The target is an ACT domain-containing protein from Eubacteriales, or possibly one domain of it. Its binding site combines an exposed strand edge, a neighbouring helix and the loops around them.

Target sequence: MKIKRINQEFSVCQVEDYSLVNMDSEYCFIEKTDEEKSLVCLTKEVPPNVIQREDDWKAFRIQGTLDFSLIGILARIAAILADHKISIFAVSTYNTDYVFVKKENYTKALEILEASGYMISDRRKVDICPYLQTL

The starting design is an 83-residue minibinder: GNSSSYLFWDIRAGPGYPYIRILARASKNPEAMIKGLKEMIKVLEEMLAKTEDPEYRRNLEENIEKARKELRKAEEELRRQNQ

Modelled complex:
């Protein structure tokens, strides 16, 4: 199992309706309930009919074939980050779990998870330890 | 139904505390579902043991009970499948 970085910024939105959402985006998370019409999308793609928005989210994803044990894995990740006062929300798709944190906590969150034994892929060595790179 | 539904875990304790929101798809493997729910309950109980804040404790206890109900349902379903 690997944690993979996503090098894009996200917004959590409440929208009037989904008519202006970019459904062709690489990232479109719709959570419609009886209480709200929620959307998580790239900040640059926030639709004009947004009611409320919270910017400055970044995400990483968990790749693997573990189906149900992923809920236990997500719970463990959430608890580790909560011990360091880092809030998260997480969404599972059919094959992938996405974990969202505020941008200001992103590097710290990944460092904490790596120190706890998680493998971080697709990250630049500069972000972890600049002295590991050959100049 | 429950086999295609999402598990929702929402913990909010108030200002200065992190919130945790998880929307996870139910596993297609019933035994993996039981294993994951047991780990989730264990994690929530560990968090409960670390906090003294009454509102945070109440929220954790509510989520533990929800997870236990889901676990009982999953165990009953597995037993019926093994009949």
């Amino acid at each position: 199992m690997k944690i993979k970085r996503i090098n894009q910024e996200f917004s959590v939105c409440q929208v009037e309706d989904y008519s202006l959402v970019n459904m062709d985006s690489e990232y479109c998370f719709i959570e419609k309930t009886d209480e709200e019409k929620s959307l998580v999308c790239l900040t640059k793609e926030v639709p004009p009919n947004v009611i409320q928005r919270e910017d400055d989210w970044k995400a990483f994803r968990i790749q693997g074939t573990l189906d149900f044990s992923l809920i236990g894995i997500l719970a463990r990740i959430a608890a580790i980050l909560a011990d360091h006062k880092i809030s998260i929300f997480a969404v599972s798709t059919y094959n992938t779990d996405y974990v969202f944190v505020k941008k200001e906590n992103y590097t710290k969150a990944l460092e904490i998870l790596e120190a706890s034994g998680y493998m971080i892929s697709d990250r630049r060595k500069v972000d972890i330890c600049p002295y590991l790179q050959t100049l | 139904g429950n086999s295609s539904s999402y598990l929702f875990w929402d913990i909010r304790a108030g200002p200065g505390y992190p919130y945790i929101r998880i929307l996870a798809r139910a596993s297609k493997n019933p035994e993996a579902m039981i294993k994951g729910l047991k780990e989730m309950i264990k994690v929530l109980e560990e968090m409960l043991a670390k906090t003294e804040d009454p509102e945070y404790r109440r929220n954790l206890e509510e989520n533990i009970e929800k997870a236990r109900k889901e676990l009982r349902k999953a165990e009953e379903e597995l037993r019926r499948q093994n009949q």

All structures and binding outcomes here come from computation, not measurement.

At the start, the binder's second strand pairs with the target's strand through backbone hydrogen bonds to Ile88, Ala90 and Ser92. Its first helix lies against the target's Ile71, Ala75 and Ala79 and forms salt bridges with Arg76 and Asp83. Each round mutates the best binder so far, called the working design.

What happens when Ala13Gly, Tyr19Asp and Met40Phe are made together? Predicted affinity rises, and this becomes the working design. In the binder's first helix, Phe40 covers the target's Ile71 and Ala75 as methionine did, perhaps fitting this nonpolar patch more snugly. In the binder's loop, Asp19 gives up tyrosine's packing against target Ser87 but keeps the backbone bonds, while position 13 still has no lasting contact. Binder Gly16 also gains a backbone hydrogen bond to target Lys85. The credit cannot be assigned to one mutation.

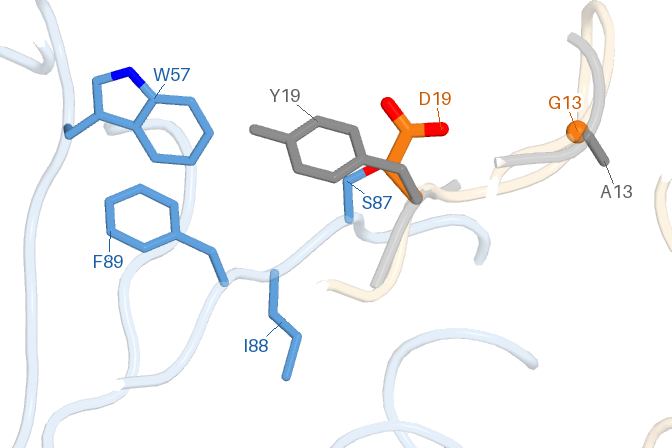
Tyr19Asp and Ala13Gly near the target's Ser87, Ile88 and Phe89, with old side chains in gray, new ones in orange and target residues in blue. Throughout, dashed lines are the polar contacts of just the one model drawn; the text follows the consensus of the predictions, so the two can differ.

How do Leu37Trp, Glu46Tyr and Met47Ile fare in the first helix? Predicted affinity falls sharply. Tyr46 reaches the target's Asp83 but sacrifices the salt bridge to Arg76, and Ile47 loses methionine's contact with target Ala79. Trp37, like leucine, only grazes target Ile71. The losses plausibly outweigh the new contacts, and the working design stands.

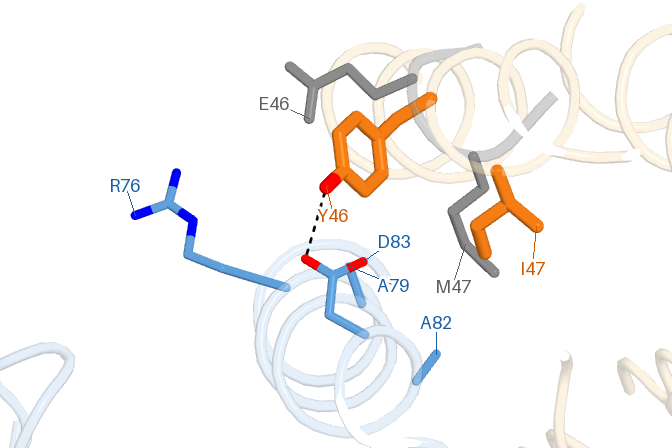
Glu46Tyr and Met47Ile with the target's Arg76, Ala79, Ala82 and Asp83.

Does the longer acid of Asp19Glu matter? Predicted affinity holds about level, so Asp19 stays. Either loop residue bonds to the target's Ser87 and Ile88 through its backbone, which may explain why the extra length counts for little.

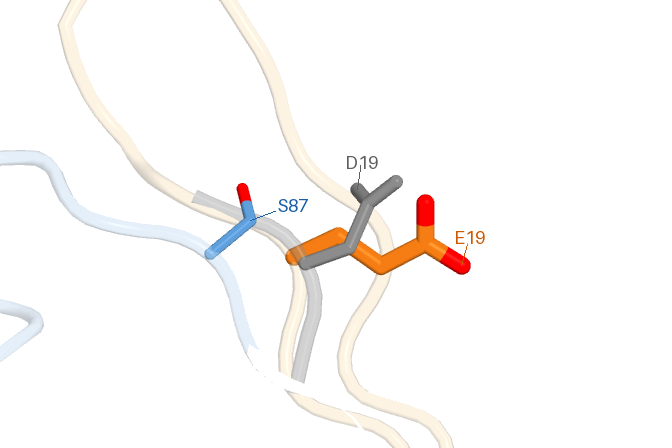
Asp19Glu beside the target's Ser87.

What about Lys35Arg, which trades one positive charge for another? This round raises predicted affinity, and Arg35 is kept. Both side chains reach from the first helix to the target's Phe68, so the contacts alone do not explain the gain. Arginine's flat guanidinium group may sit better against an aromatic ring.

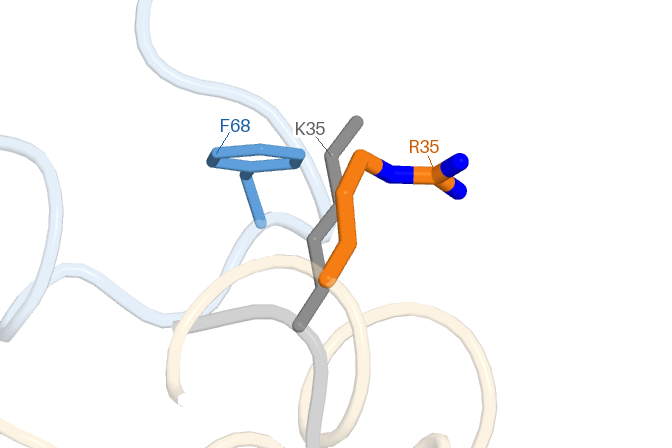
Lys35Arg beside the target's Phe68.

Where do Leu7Asn, Phe40Ile and Glu46Gln lead? To a steep fall in predicted affinity, and all are discarded. Asn7, in the first strand, loses leucine's contact with target Ile71. Ile40 still meets Ile71 but no longer reaches target Ala75, and neutral Gln46 loses the salt bridge to target Arg76. Reduced nonpolar coverage and the missing charge pair could both contribute.

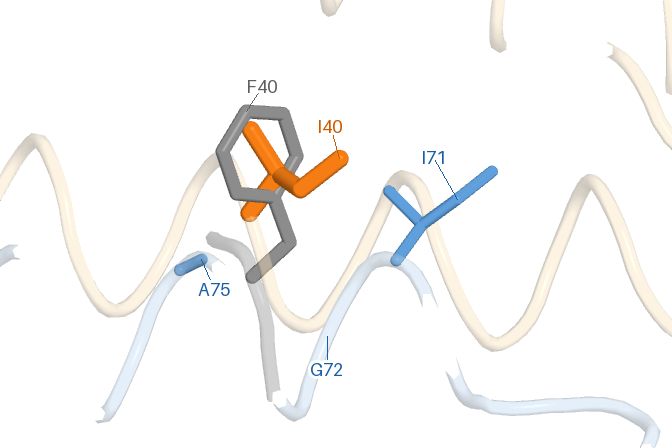
Phe40Ile with the target's Ile71, Gly72 and Ala75.

Can arginine and lysine change places, as Arg21Lys and Lys50Arg? Predicted affinity falls, so neither is kept. Arg50 preserves the first helix's salt bridge to target Asp83. On the second strand, Lys21 keeps its backbone pairing and its contact with target Phe89 but loses the salt bridge to target Glu31. That loss is a possible cause, though this round does not isolate it.

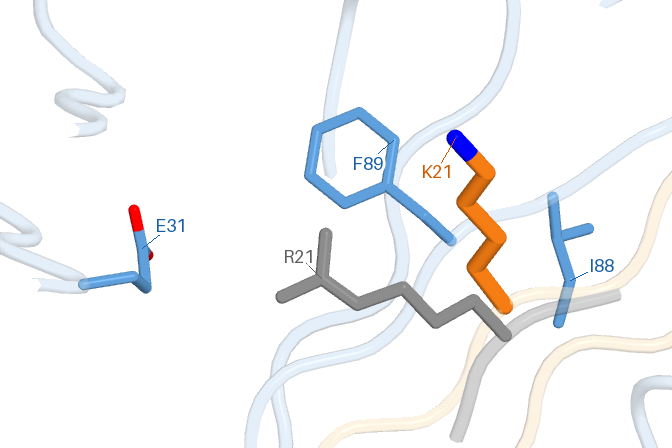
Arg21Lys with the target's Glu31, Ile88 and Phe89.

What comes of Pro18Trp, Ile22Tyr and Met47Ile? Predicted affinity drops steeply, and the variant, which cannot be placed reliably on the target, is set aside. In the working design, loop residue Pro18 rests against the target's Ala82, Lys85 and Ser87, while Ile22 meets its Leu74 and Met47 its Ala79. Two bulky aromatics may overcrowd the interface, but there are no dependable new contacts to confirm this.

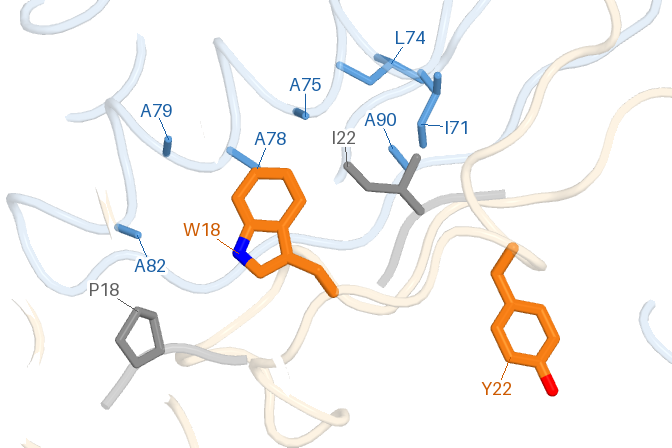
Pro18Trp and Ile22Tyr laid onto the earlier design's pose, with target residues including Leu74, Ala78 and Ala82.

How does the binder respond to Tyr17Glu and Asn59Ser? Its predicted affinity rises, and both join the working design. Tyr17 had no stable partner, whereas Glu17 forms a salt bridge from the loop to target Lys85. Position 59, in the second helix, makes no lasting contact either way, so the new charge pair is the likelier cause. Packing shifts too, with binder Trp9 replacing Leu7 against target Ile71.

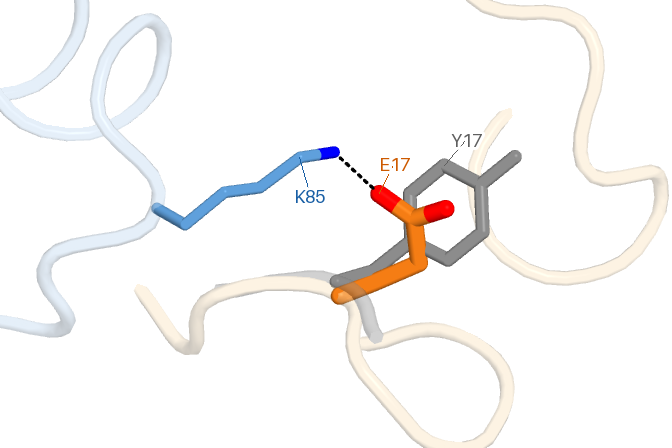
Tyr17Glu beside the target's Lys85.

What does Ile22Thr do by itself? It sends predicted affinity far down, leaving no trustworthy binding arrangement, and Ile22 stays. From the second strand, isoleucine touches the target's Ile71, Leu74 and Ala90, spanning helix and strand. Threonine is similarly branched but smaller and polar, which suggests that this spot needs enough hydrocarbon to fill it.

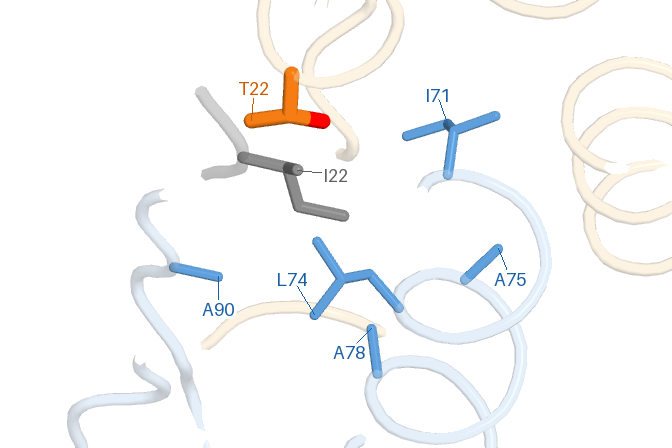
Ile22Thr laid onto the earlier design's pose, with target residues including Ile71, Leu74 and Ala90.

And if Ala24Val is paired with Phe40Tyr? Predicted affinity falls, and the pair is dropped. Val24, on the second strand, makes fuller contact than alanine, meeting the target's Ile71, Leu74 and Ser92, but binder Ile22 loses touch with Ile71. Tyr40 retains phenylalanine's partners. Valine may crowd its neighbour, or tyrosine's hydroxyl may suit the nonpolar patch poorly.

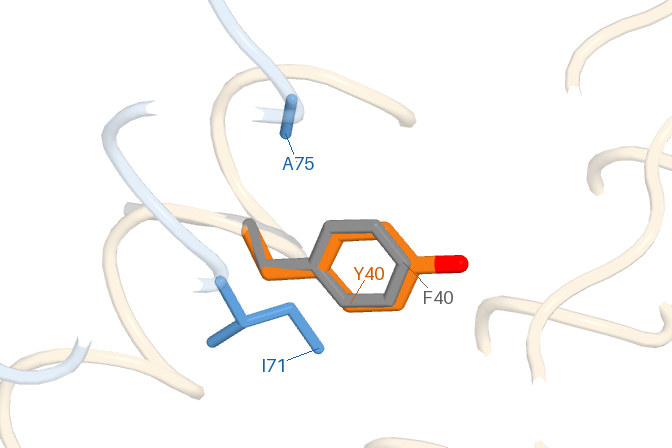
Phe40Tyr with the target's Ile71 and Ala75.

What is the effect of Arg21Met and Leu23Met on the pairing strand? Predicted affinity is essentially unchanged, and so the working design stays. Both methionines preserve the backbone bonds, with Met21 against target Phe89 and Met23 against target Glu31. By now Arg21 already lacks its salt bridge to Glu31, so removing its charge may cost little.

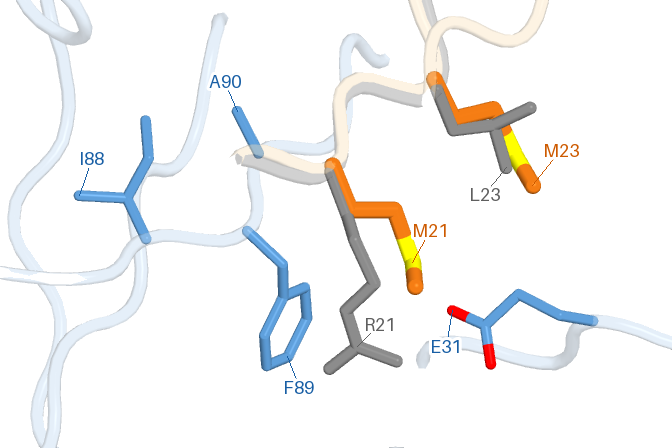
Leu23Met and Arg21Met with the target's Glu31, Ile88, Phe89 and Ala90.

How does a round of Leu23Arg, Ala32Arg and Phe40Gln turn out? Predicted affinity falls, and none is retained. Arg23 gains a salt bridge to target Glu31, and Arg32, in the first helix, meets the target's Asp67 and Phe68 where alanine only brushed Ser69. However, Gln40 puts a polar amide against target Ile71 and Ala75 in place of a nonpolar ring, which may cost more than those additions return.

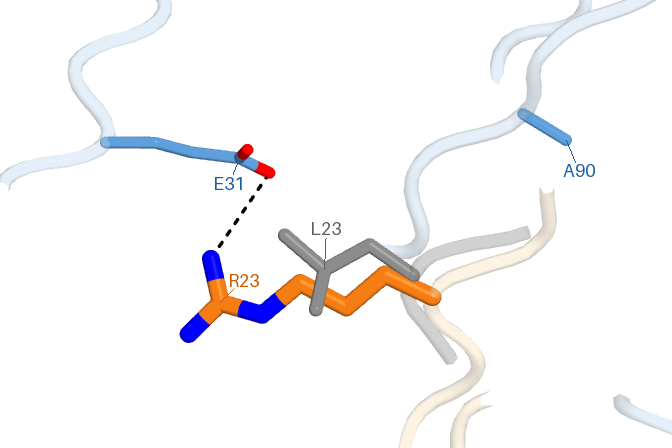
Leu23Arg with the target's Glu31 and Ala90.

What follows from Pro18Ile, Glu55Arg and Asn63Asp? A large fall in predicted affinity rules the set out. Ile18 keeps proline's contacts with the target's Ala82 and Lys85 and adds Ile86 and Ser87, while the two second-helix positions have no stable target partner before or after. Binder Tyr6 loses a hydrogen bond to target Ser92, but the contacts hardly explain so large a drop. Proline may help hold the loop in shape.

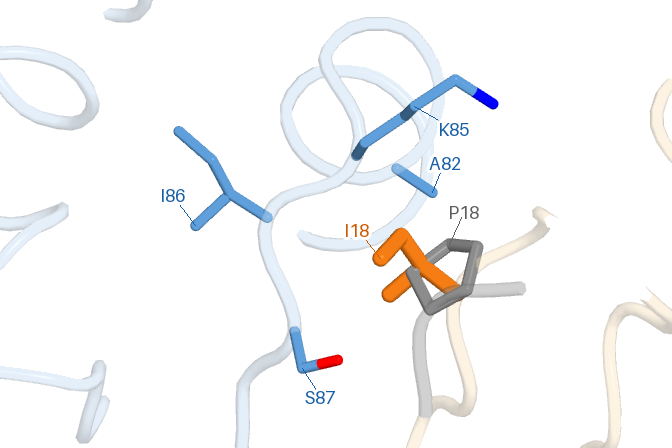
Pro18Ile with the target's Ala82, Lys85, Ile86 and Ser87.

Do Ile22Met and Tyr56Trp change the picture? They lower predicted affinity and are left behind. Met22 touches the same target residues as isoleucine, and position 56 in the second helix only skims target Ala82 with either ring. The contacts offer no explanation, though flexible methionine might fit less firmly.

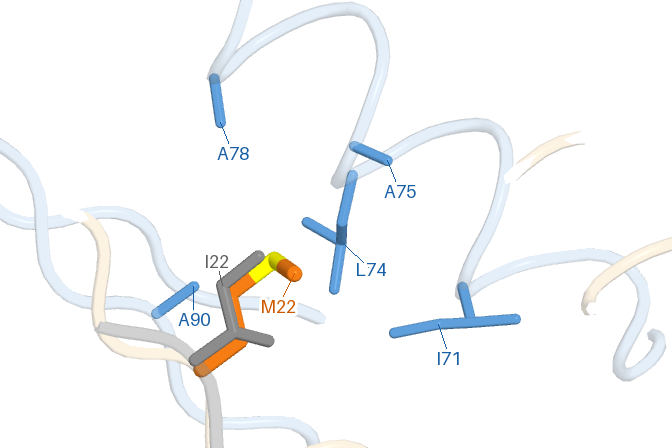
Ile22Met among target residues including Ile71, Leu74 and Ala90.

What about three nonpolar exchanges, Trp9Phe, Ile22Leu and Leu23Phe? Predicted affinity scarcely moves, and the working design is retained. Phe9 keeps the first strand's contact with target Ile71. Leu22 also meets Ile71 but loses the target's Leu74 and Ala90, while Phe23 leaves target Glu31, keeps the strand pairing and adds a backbone hydrogen bond to target Ser92. Leucine thus seems tolerable at position 22, at least in this company.

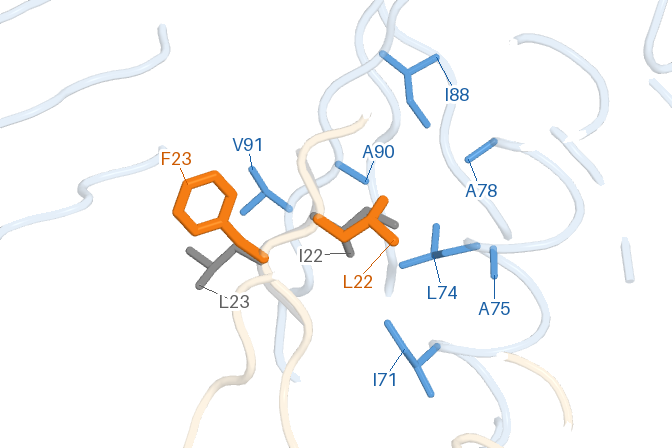
Leu23Phe and Ile22Leu among target residues including Ile71, Leu74, Ala90 and Val91.

How do Tyr6Phe, Glu17Tyr and Lys42Glu play out? Predicted affinity falls, so they are not adopted. Without its hydroxyl, Phe6 in the first strand loses the hydrogen bond to the backbone of target Ser92, and Tyr17 gives up the salt bridge to target Lys85. Glu42 removes a first-helix positive charge near target Arg76 but makes only glancing contact with it. Any relief from repulsion appears too small to offset the lost bonds.

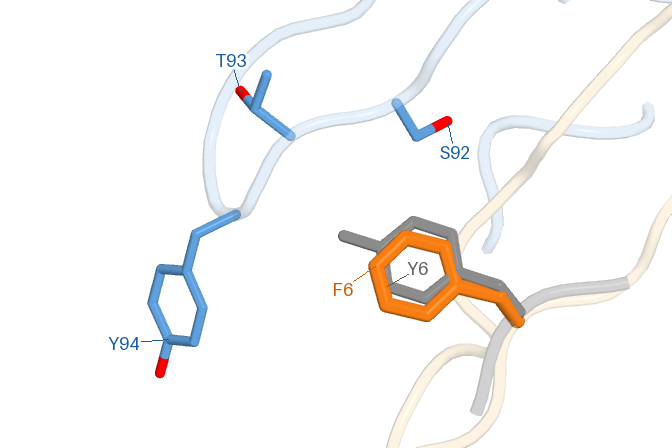
Tyr6Phe with the target's Ser92, Thr93 and Tyr94.

The best design overall is the one from round eight, carrying Ala13Gly, Tyr17Glu, Tyr19Asp, Lys35Arg, Met40Phe and Asn59Ser. Its predicted affinity is far above the starting design's, and its interface is modelled with confidence.

Final sequence: GNSSSYLFWDIRGGPGEPDIRILARASKNPEAMIRGLKEFIKVLEEMLAKTEDPEYRRSLEENIEKARKELRKAEEELRRQNQ

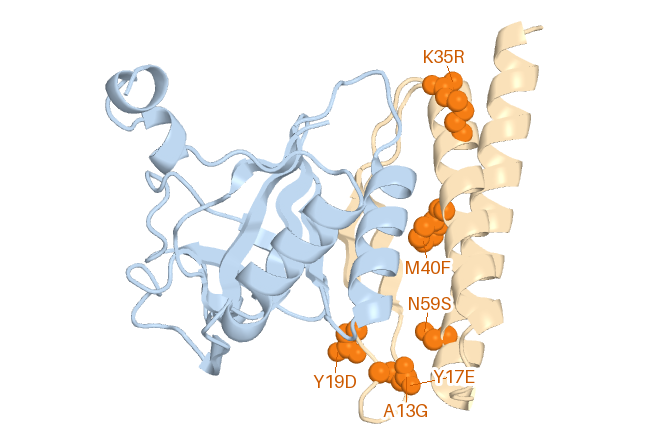
The whole final complex, with the target in pale blue, the binder in pale orange and side chains that differ from the start as orange spheres.

Against this target, the predictions favor a binder that pairs with the exposed strand and covers the nonpolar face of the adjoining helix. Binder positions 19, 21 and 23 supply backbone bonds to the target's Ile88, Ala90 and Ser92 and accept some side-chain variety. Position 22 is more demanding, favoring isoleucine or perhaps leucine. Phenylalanine at 40 appears to suit the target's Ile71 and Ala75, though it was never tested alone, while arginine at 35, against target Phe68, is the one gain traced to a single mutation.

Around that core, the favored design matches the target's charges, with Glu17 facing its Lys85, Glu39 and Glu46 its Arg76, and Lys50 its Asp83. The predictions argue most clearly against a small polar residue at binder position 22. With less certainty, because the mutations came in groups, they also discourage a bulky aromatic there, polar or smaller replacements for Phe40, removing the acids at 17 and 46, and replacing Tyr6, Pro18 or Met47.